User: The target is competence protein ComFB from Alicyclobacillus.

Target sequence: MRHVRNAMESIVEYIYESEITRLHKMKCNCDQCVSDVFALALNHLPPRYVSTSVGEAFVETMVMDIQLKLDVVRELMMAVVTVENNPRHD

Starting minibinder: SEEEVAELLVRYAREQGLIAELAAYAREGGEYRRSKRRFSPVEQAQIALLLASEGKPETLARFADDENREFVRERAKTNPDYRRALEILQ

The two are predicted to dock like this:
């Protein structure tokens, strides 16, 4: 796919970095652990495929929808708990 | 665990001023209908108990179903904090 990506990737990263890390600091926040959190959360969320420029506008719109935000927050928190209990950085 | 996720969600809702929204979300689930996963009775009871501490007993009544009443009834036998929740849920 040329300029197609899952807009949920940007949403998950934004909410994790801007909101989740203030509430809860994982015992390990290395790149692998954080990537595992994103992957787990994304696998439980419906994808939203967009073009790059449309993706930026879509991210702003999605952050304003509280039901979507709570879906993302819950999946991120479930992922954080899972990764903390089963780290994969060997 | 599901209890850890519920605790994090309540903390998130307190920080963001989203207690009423979390209560509605916990009862009905999110917009994406992710595998129709309801909060477990443990998560719902923990959310309800924490919301009662905010002095809003009517928000606790939103969780009034047979499953939550039974869980709270059992916990109230050994934990007086659940006694107030049981009175509201009856």
């Amino acid at each position: 796919m040329r300029h197609v990506r899952n807009a949920m990737e940007s949403i998950v990263e934004y909410i994790y970095e801007s909101e989740i890390t203030r509430l809860h600091k994982m015992k390990c926040n290395c790149d692998q652990c954080v990537s595992d959190v994103f992957a787990l959360a994304l696998n439980h969320l419906p994808p939203r495929y967009v073009s790059t420029s449309v993706g930026e506008a879509f991210v702003e719109t999605m952050v304003m929808d509280i039901q979507l935000k709570l879906d993302v927050v819950r999946e991120l928190m479930m992922a954080v708990v899972t990764v903390e209990n089963n780290p994969r950085h060997d | 665990s599901e209890e850890e996720v519920a605790e994090l969600l309540v903390r998130y809702a307190r920080e963001q001023g989203l207690i009423a929204e979390l209560a509605a979300y916990a009862r009905e689930g999110g917009e994406y209908r992710r595998s129709k996963r309801r909060f477990s009775p443990v998560e719902q009871a923990q959310i309800a108990l924490l919301l009662a501490s905010e002095g809003k007993p009517e928000t606790l009544a939103r969780f009034a179903d047979d499953e939550n009443r039974e869980f709270v009834r059992e916990r109230a036998k050994t934990n007086p904090d659940y006694r107030r929740a049981l009175e509201i849920l009856q």

Expert: All structures and outcomes here are model predictions, and none is an experimental measurement.

User: What do F39→H and R69→L do to the binder?

Expert: Predicted binding is essentially unchanged, so the starting design remains the current lead. Loop residue F39 rests against target R74. Histidine only grazes it, while binder E43 packs there instead. Position 69 makes no lasting contact either way.

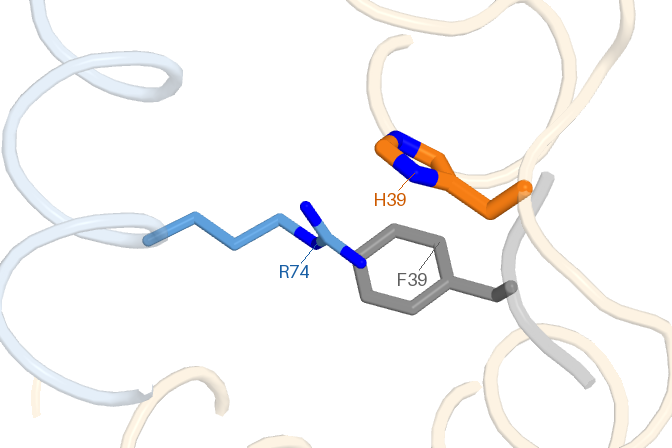
F39→H beside target R74, with the old side chain gray, the new one orange and target residues blue. Each close-up shows one of several predicted models, with close polar atoms joined by dashes; the discussion ignores those that don't recur across predictions.

User: What about L18→V, L22→F and Y25→V in helix 2?

Expert: The modelled interface deteriorates sharply, leaving no reliable placement. In the lead, L18 meets target I66, L22 brushes target L70, and Y25 lies against target L70, D71 and R74, hydrogen-bonding to D71. Valine lacks tyrosine's reach and hydroxyl, a plausible but unisolated cause.

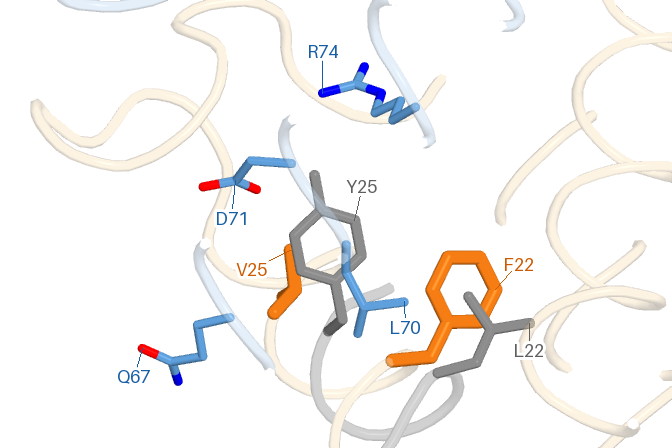
Y25→V and L22→F near target Q67, L70, D71 and R74.

User: And V5→M, Y12→K and R34→F?

Expert: This design is predicted to bind far more weakly, with no trustworthy pose. V5 normally touches target M77 and M78, while Y12 covers target E19, L23, V73 and M77. Lysine probably suits that largely nonpolar patch poorly, though the other mutations may contribute.

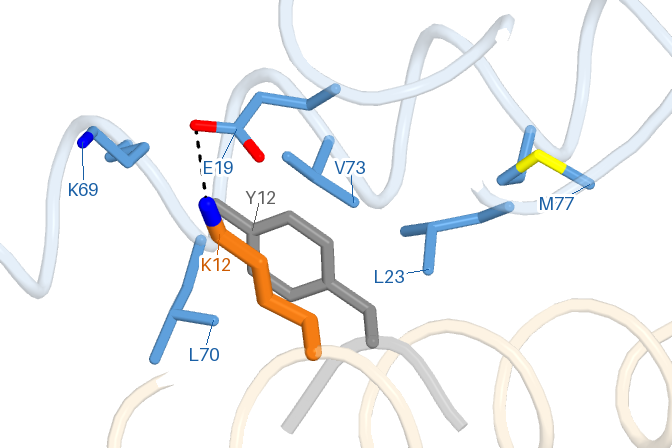
Y12→K with target E19, L23, V73 and M77.

User: How do L18→F and R34→I fare?

Expert: The modelled interface deteriorates. F18 still meets target I66, and I34 settles against target L45, P46, L68 and D71, where arginine made little contact. However, binder Y12 loses its hydrogen bond to target E19 and its packing on M77. Losses along helix 1 may outweigh the loop's gains.

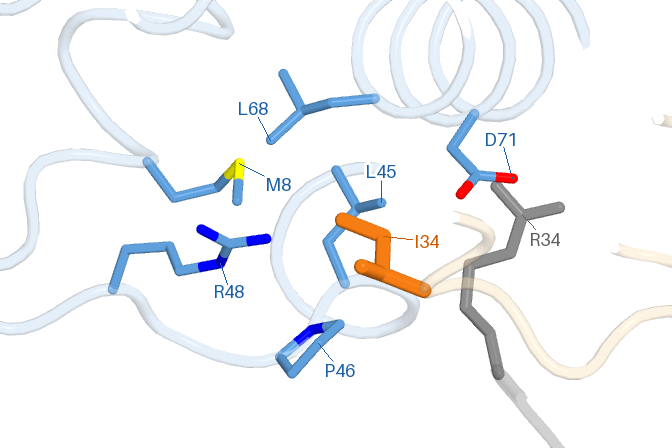
R34→I near target L45, P46, L68 and D71, with the old binder overlaid on the new pose.

User: What happens with V5→M, Y32→F and E43→F?

Expert: Predicted binding is much weaker, and the binder's position becomes uncertain. Phenylalanine cannot form E43's salt bridge to target R74, which may matter. Y32's hydrogen bond to target D71 uses its backbone, so losing the hydroxyl is a less obvious explanation.

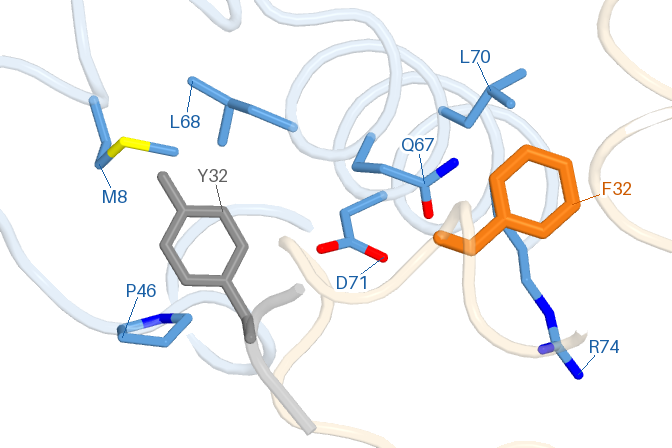
Y32→F near target L68 and D71, overlaid on the lead's pose.

User: What about Y12→K with R37→S?

Expert: The modelled interface deteriorates severely, and no dependable pose emerges. Serine gives up R37's salt bridge to target E75. Both designs with K12 fare badly, suggesting that a ring matters there, although neither changes it alone.

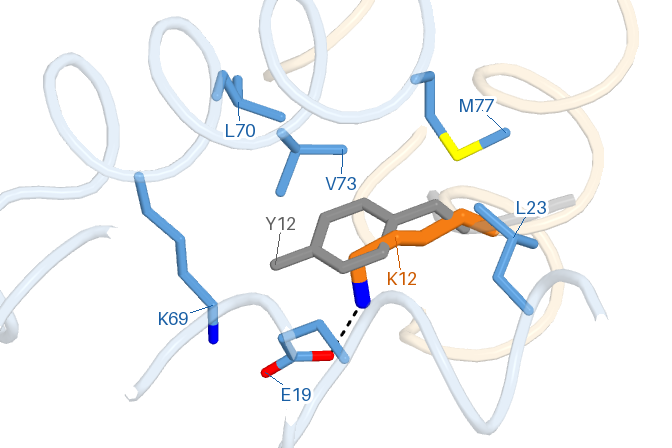
Y12→K facing target E19, L23, V73 and M77.

User: And E2→D, E31→T and R34→Q?

Expert: Predicted binding holds level. T31 packs against target D71 in place of a backbone hydrogen bond, while D2 and Q34 make no persistent contact. The original side chains appear dispensable.

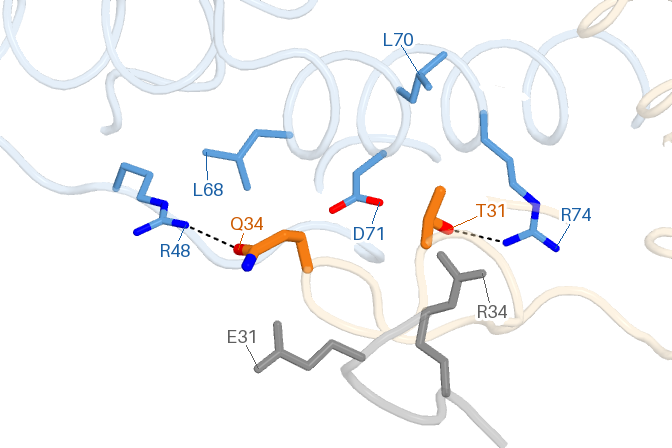
E31→T and R34→Q near target L68 and D71, with the old binder overlaid on the new pose.

User: How about L8→S, R11→F and R37→L?

Expert: The binder is predicted to bind more weakly. Small, polar serine loses L8's packing against target H24 and M77. F11 still touches target L23 but cannot hydrogen-bond to its backbone, and L37 forfeits the salt bridge to target E75. Any of these could contribute.

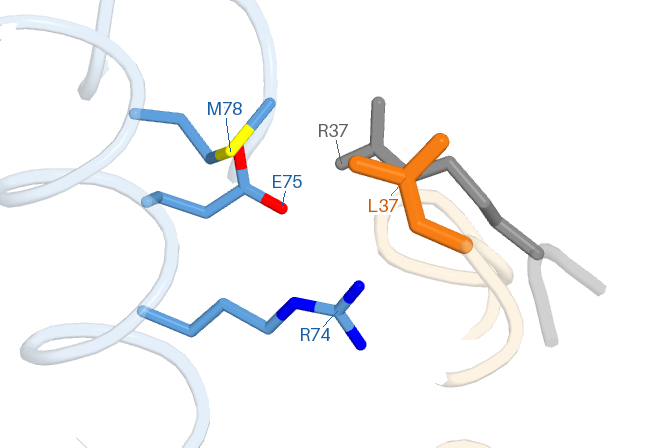
R37→L beside target R74, E75 and M78.

User: What do R11→E, E28→N and E31→T do?

Expert: The modelled interface is about as good as before. E11 keeps the packing on target L23 without arginine's hydrogen bond, so that bond seems optional. T31 only skims target Q67 and D71, and position 28 stays uninvolved.

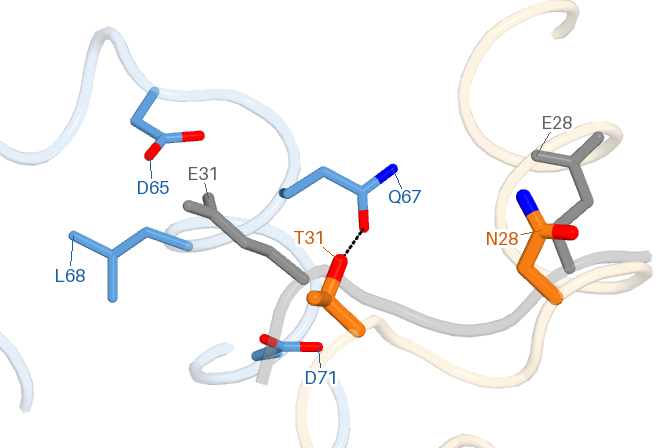
E31→T and E28→N near target Q67 and D71.

User: And R11→E, R34→A and F39→H?

Expert: Predicted binding hardly moves. E11 again lies against target L23, H39 grazes target R74, and A34 loses arginine's faint contact with target H44 and L45. These losses appear tolerable.

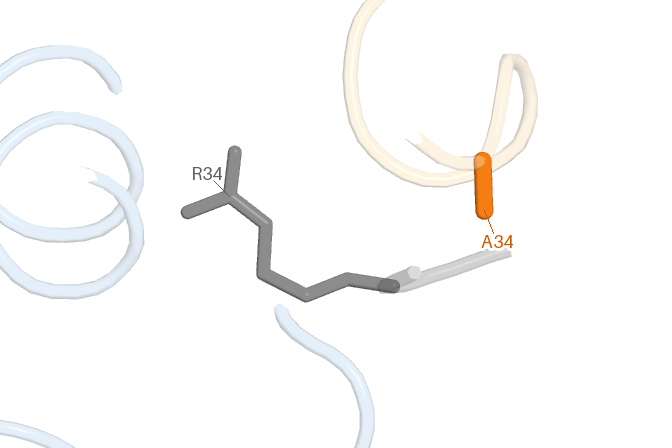
R34→A, with the old binder overlaid on the new pose and no target residue close enough to draw.

User: What comes of E21→K and Y32→A?

Expert: Much weaker binding is predicted, without a credible pose. Alanine removes the ring that lies against target L68 and D71, while lysine reverses the charge beside target I66. Their effects cannot be separated.

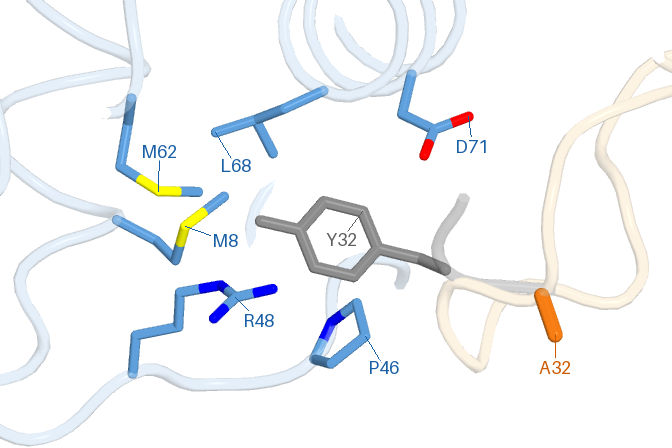
Y32→A near target L68 and D71, overlaid on the lead's pose.

User: What about E15→Y, E21→L and R34→E?

Expert: The modelled interface deteriorates greatly, with no reliable placement. In the lead, E15 touches target L23 and E21 touches target I66. E34 might be repelled by target D71 and E75, but the contacts do not settle the cause.

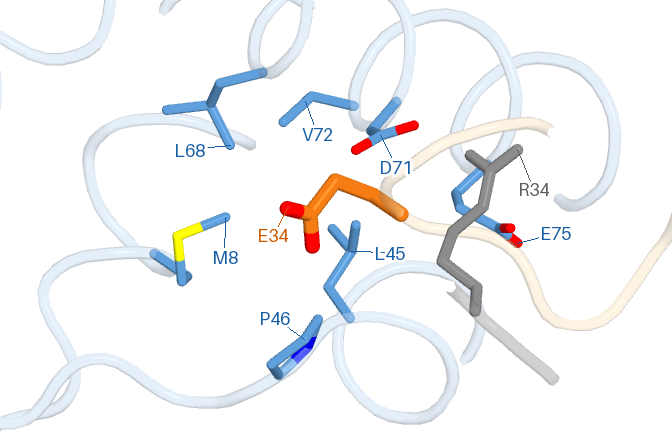
R34→E near target L45, D71 and E75, overlaid on the lead's pose.

User: And L9→Q, L22→P and Y25→E?

Expert: This design is predicted to bind far more weakly, and its pose is unresolved. Glutamine makes L9's contact site on target R74 and M77 more polar, proline can disrupt helix 2, and glutamate brings a like charge toward target D71. Each is a plausible liability.

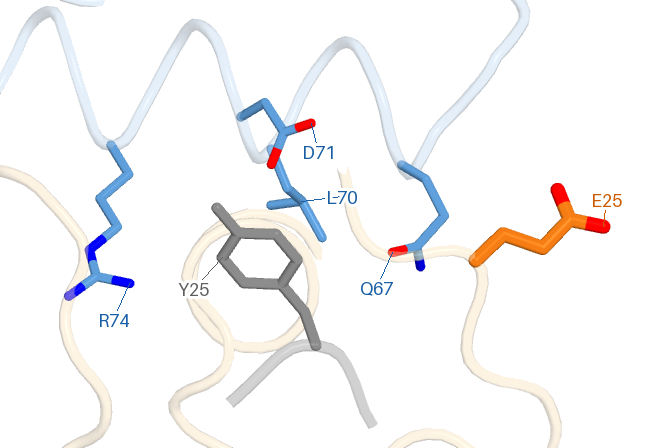
Y25→E near target L70, D71 and R74, overlaid on the lead's pose.

User: How do E4→R, R14→A and R62→A compare?

Expert: Predicted binding stays about the same. R4 keeps the contact with target V81 and adds a hydrogen bond to target H24 and a salt bridge to target E84, without evident benefit. Positions 14 and 62 have no steady partners.

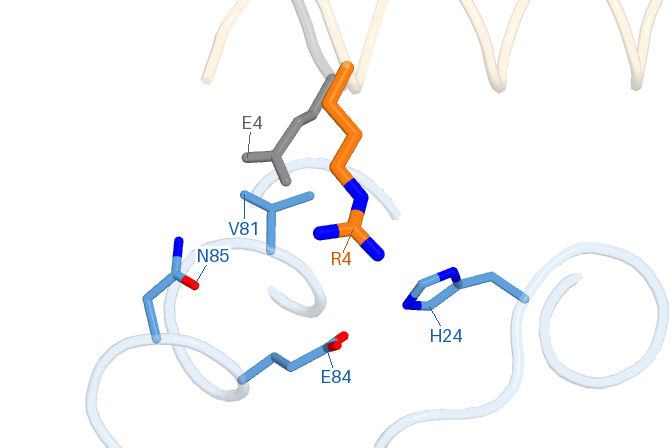
E4→R among target H24, V81 and E84.

User: What about V5→A with R34→Y?

Expert: The modelled interface improves, and this design becomes the current lead. Where arginine made only glancing contact, Y34 spreads across target P46, D65, Q67, L68 and D71 and hydrogen-bonds to D65. Binder S35 gains hydrogen bonds to target D71 and E75. A5 touches target M78 and V81, letting go of M77. A better-anchored loop is a likely explanation, though alanine may share the credit.

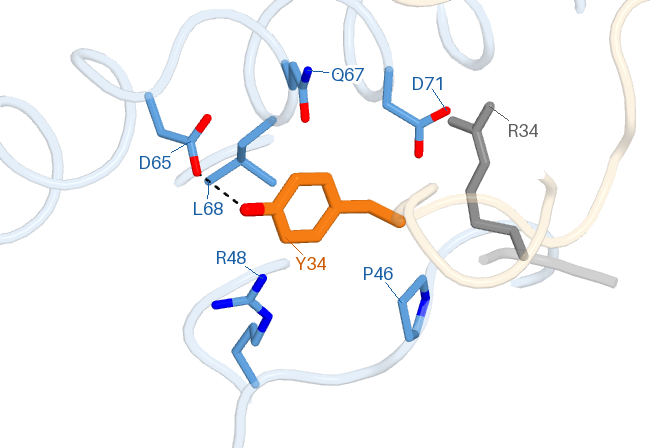
R34→Y near target P46, D65, Q67, L68 and D71, with the old binder overlaid on the new pose.

User: What happens on adding E21→D, P41→A and E67→R?

Expert: The binder is predicted to bind more tightly, so all three carry forward into the current lead. The shorter D21 loses contact with target I66, and positions 41 and 67 have no steady partners. Elsewhere, binder E2 gains a salt bridge to target R74 and A5 reaches target M77, but other contacts vanish. The gain has no clear explanation.

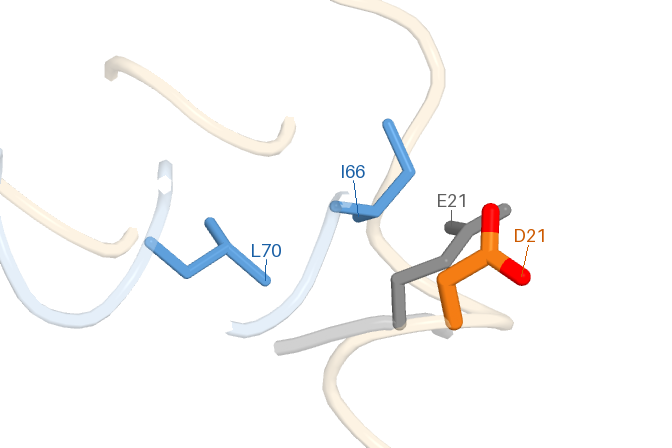
E21→D near target I66 and L70.

User: And R11→K, Y12→F and N68→V?

Expert: The modelled interface improves, making this the current lead. R11 has no steady contact in the preceding lead, whereas K11 packs on target L23 and hydrogen-bonds to its backbone. F12 retains tyrosine's contacts with target E19, L23, L70 and V73 and adds K69, suggesting that the ring matters more than the hydroxyl. Position 68 stays off the interface. No single mutation can be credited.

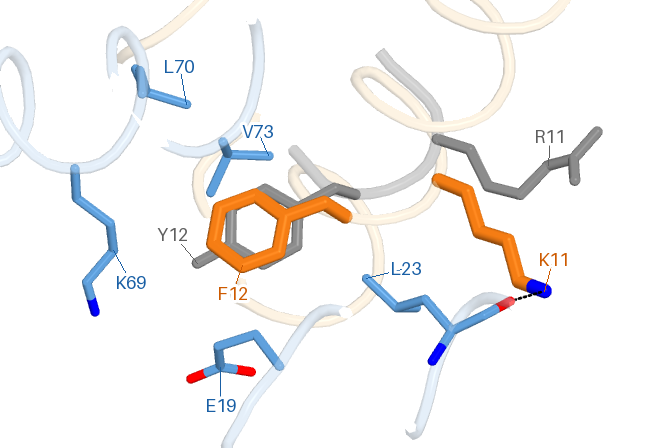
Y12→F and R11→K with target E19, L23, K69, L70 and V73.

User: What about E4→R, K11→R and E54→D?

Expert: Predicted binding is far weaker, so the current lead stands. R4 touches target V81 without its earlier polar bonds, R11 loses lysine's hydrogen bond and most contact with target L23, and D54 has no partner. Binder E15, E28 and Y32 also lose contacts. Both arginines are tolerated in earlier designs, so the size of the drop is hard to explain.

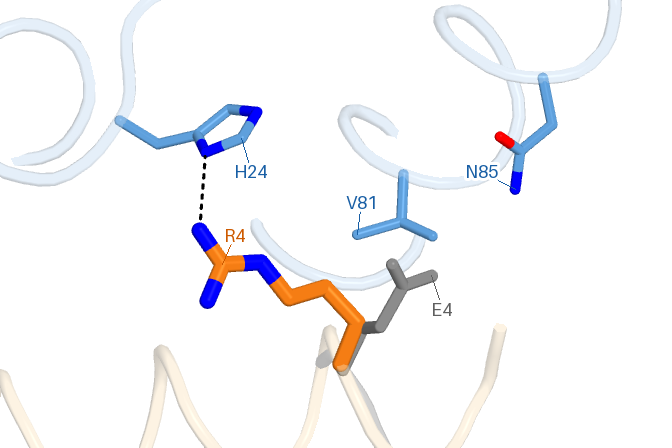
E4→R near target H24, V81 and N85.

User: Which design is best overall?

Expert: The one carrying V5→A, R11→K, Y12→F, E21→D, R34→Y, P41→A, E67→R and N68→V. It is predicted to bind far more tightly than the start, with a confidently modelled interface.

Its sequence: SEEEAAELLVKFAREQGLIADLAAYAREGGEYRYSKRRFSAVEQAQIALLLASEGKPETLARFADDRVREFVRERAKTNPDYRRALEILQ

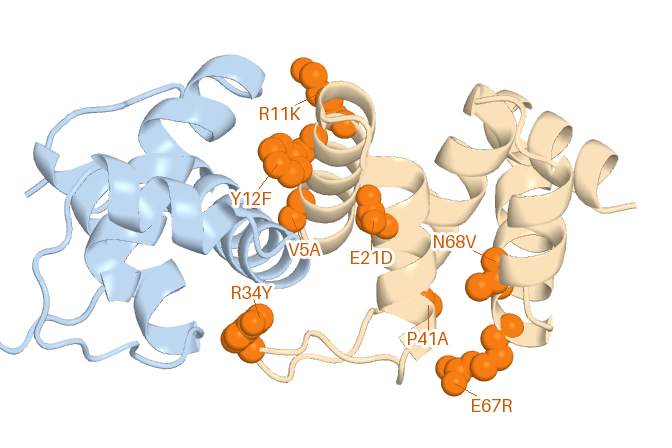
The final complex, with the target pale blue, the binder pale orange and side chains that differ from the start as orange spheres.

User: What does this target want from a binder?

Expert: The predictions favor a nonpolar face on binder helix 1: A5, L8 and L9 against target H24, R74, M77 and M78, and an aromatic ring at 12 over target L23, L70 and V73. Beside it, K11 reaches the backbone of target L23. On helix 2, they favor leucines at 18 and 22 for target I66 and L70, and Y25 bonding to target D71.

In the binder's loop, they favor tyrosines at 32 and 34, flanking target D71, with Y34 bonding to target D65. Complementary charges complete the interface: binder R37 with target E75, and binder E43 with target R74. Binder positions 31 and 39 look tolerant.

The predictions argue against lysine at 12, polar residues at 8 or 9, methionine at 5, proline in helix 2, replacing the tyrosine at 25 or 32, and removing either of those salt bridges. Because every design combines mutations, each preference remains an inference.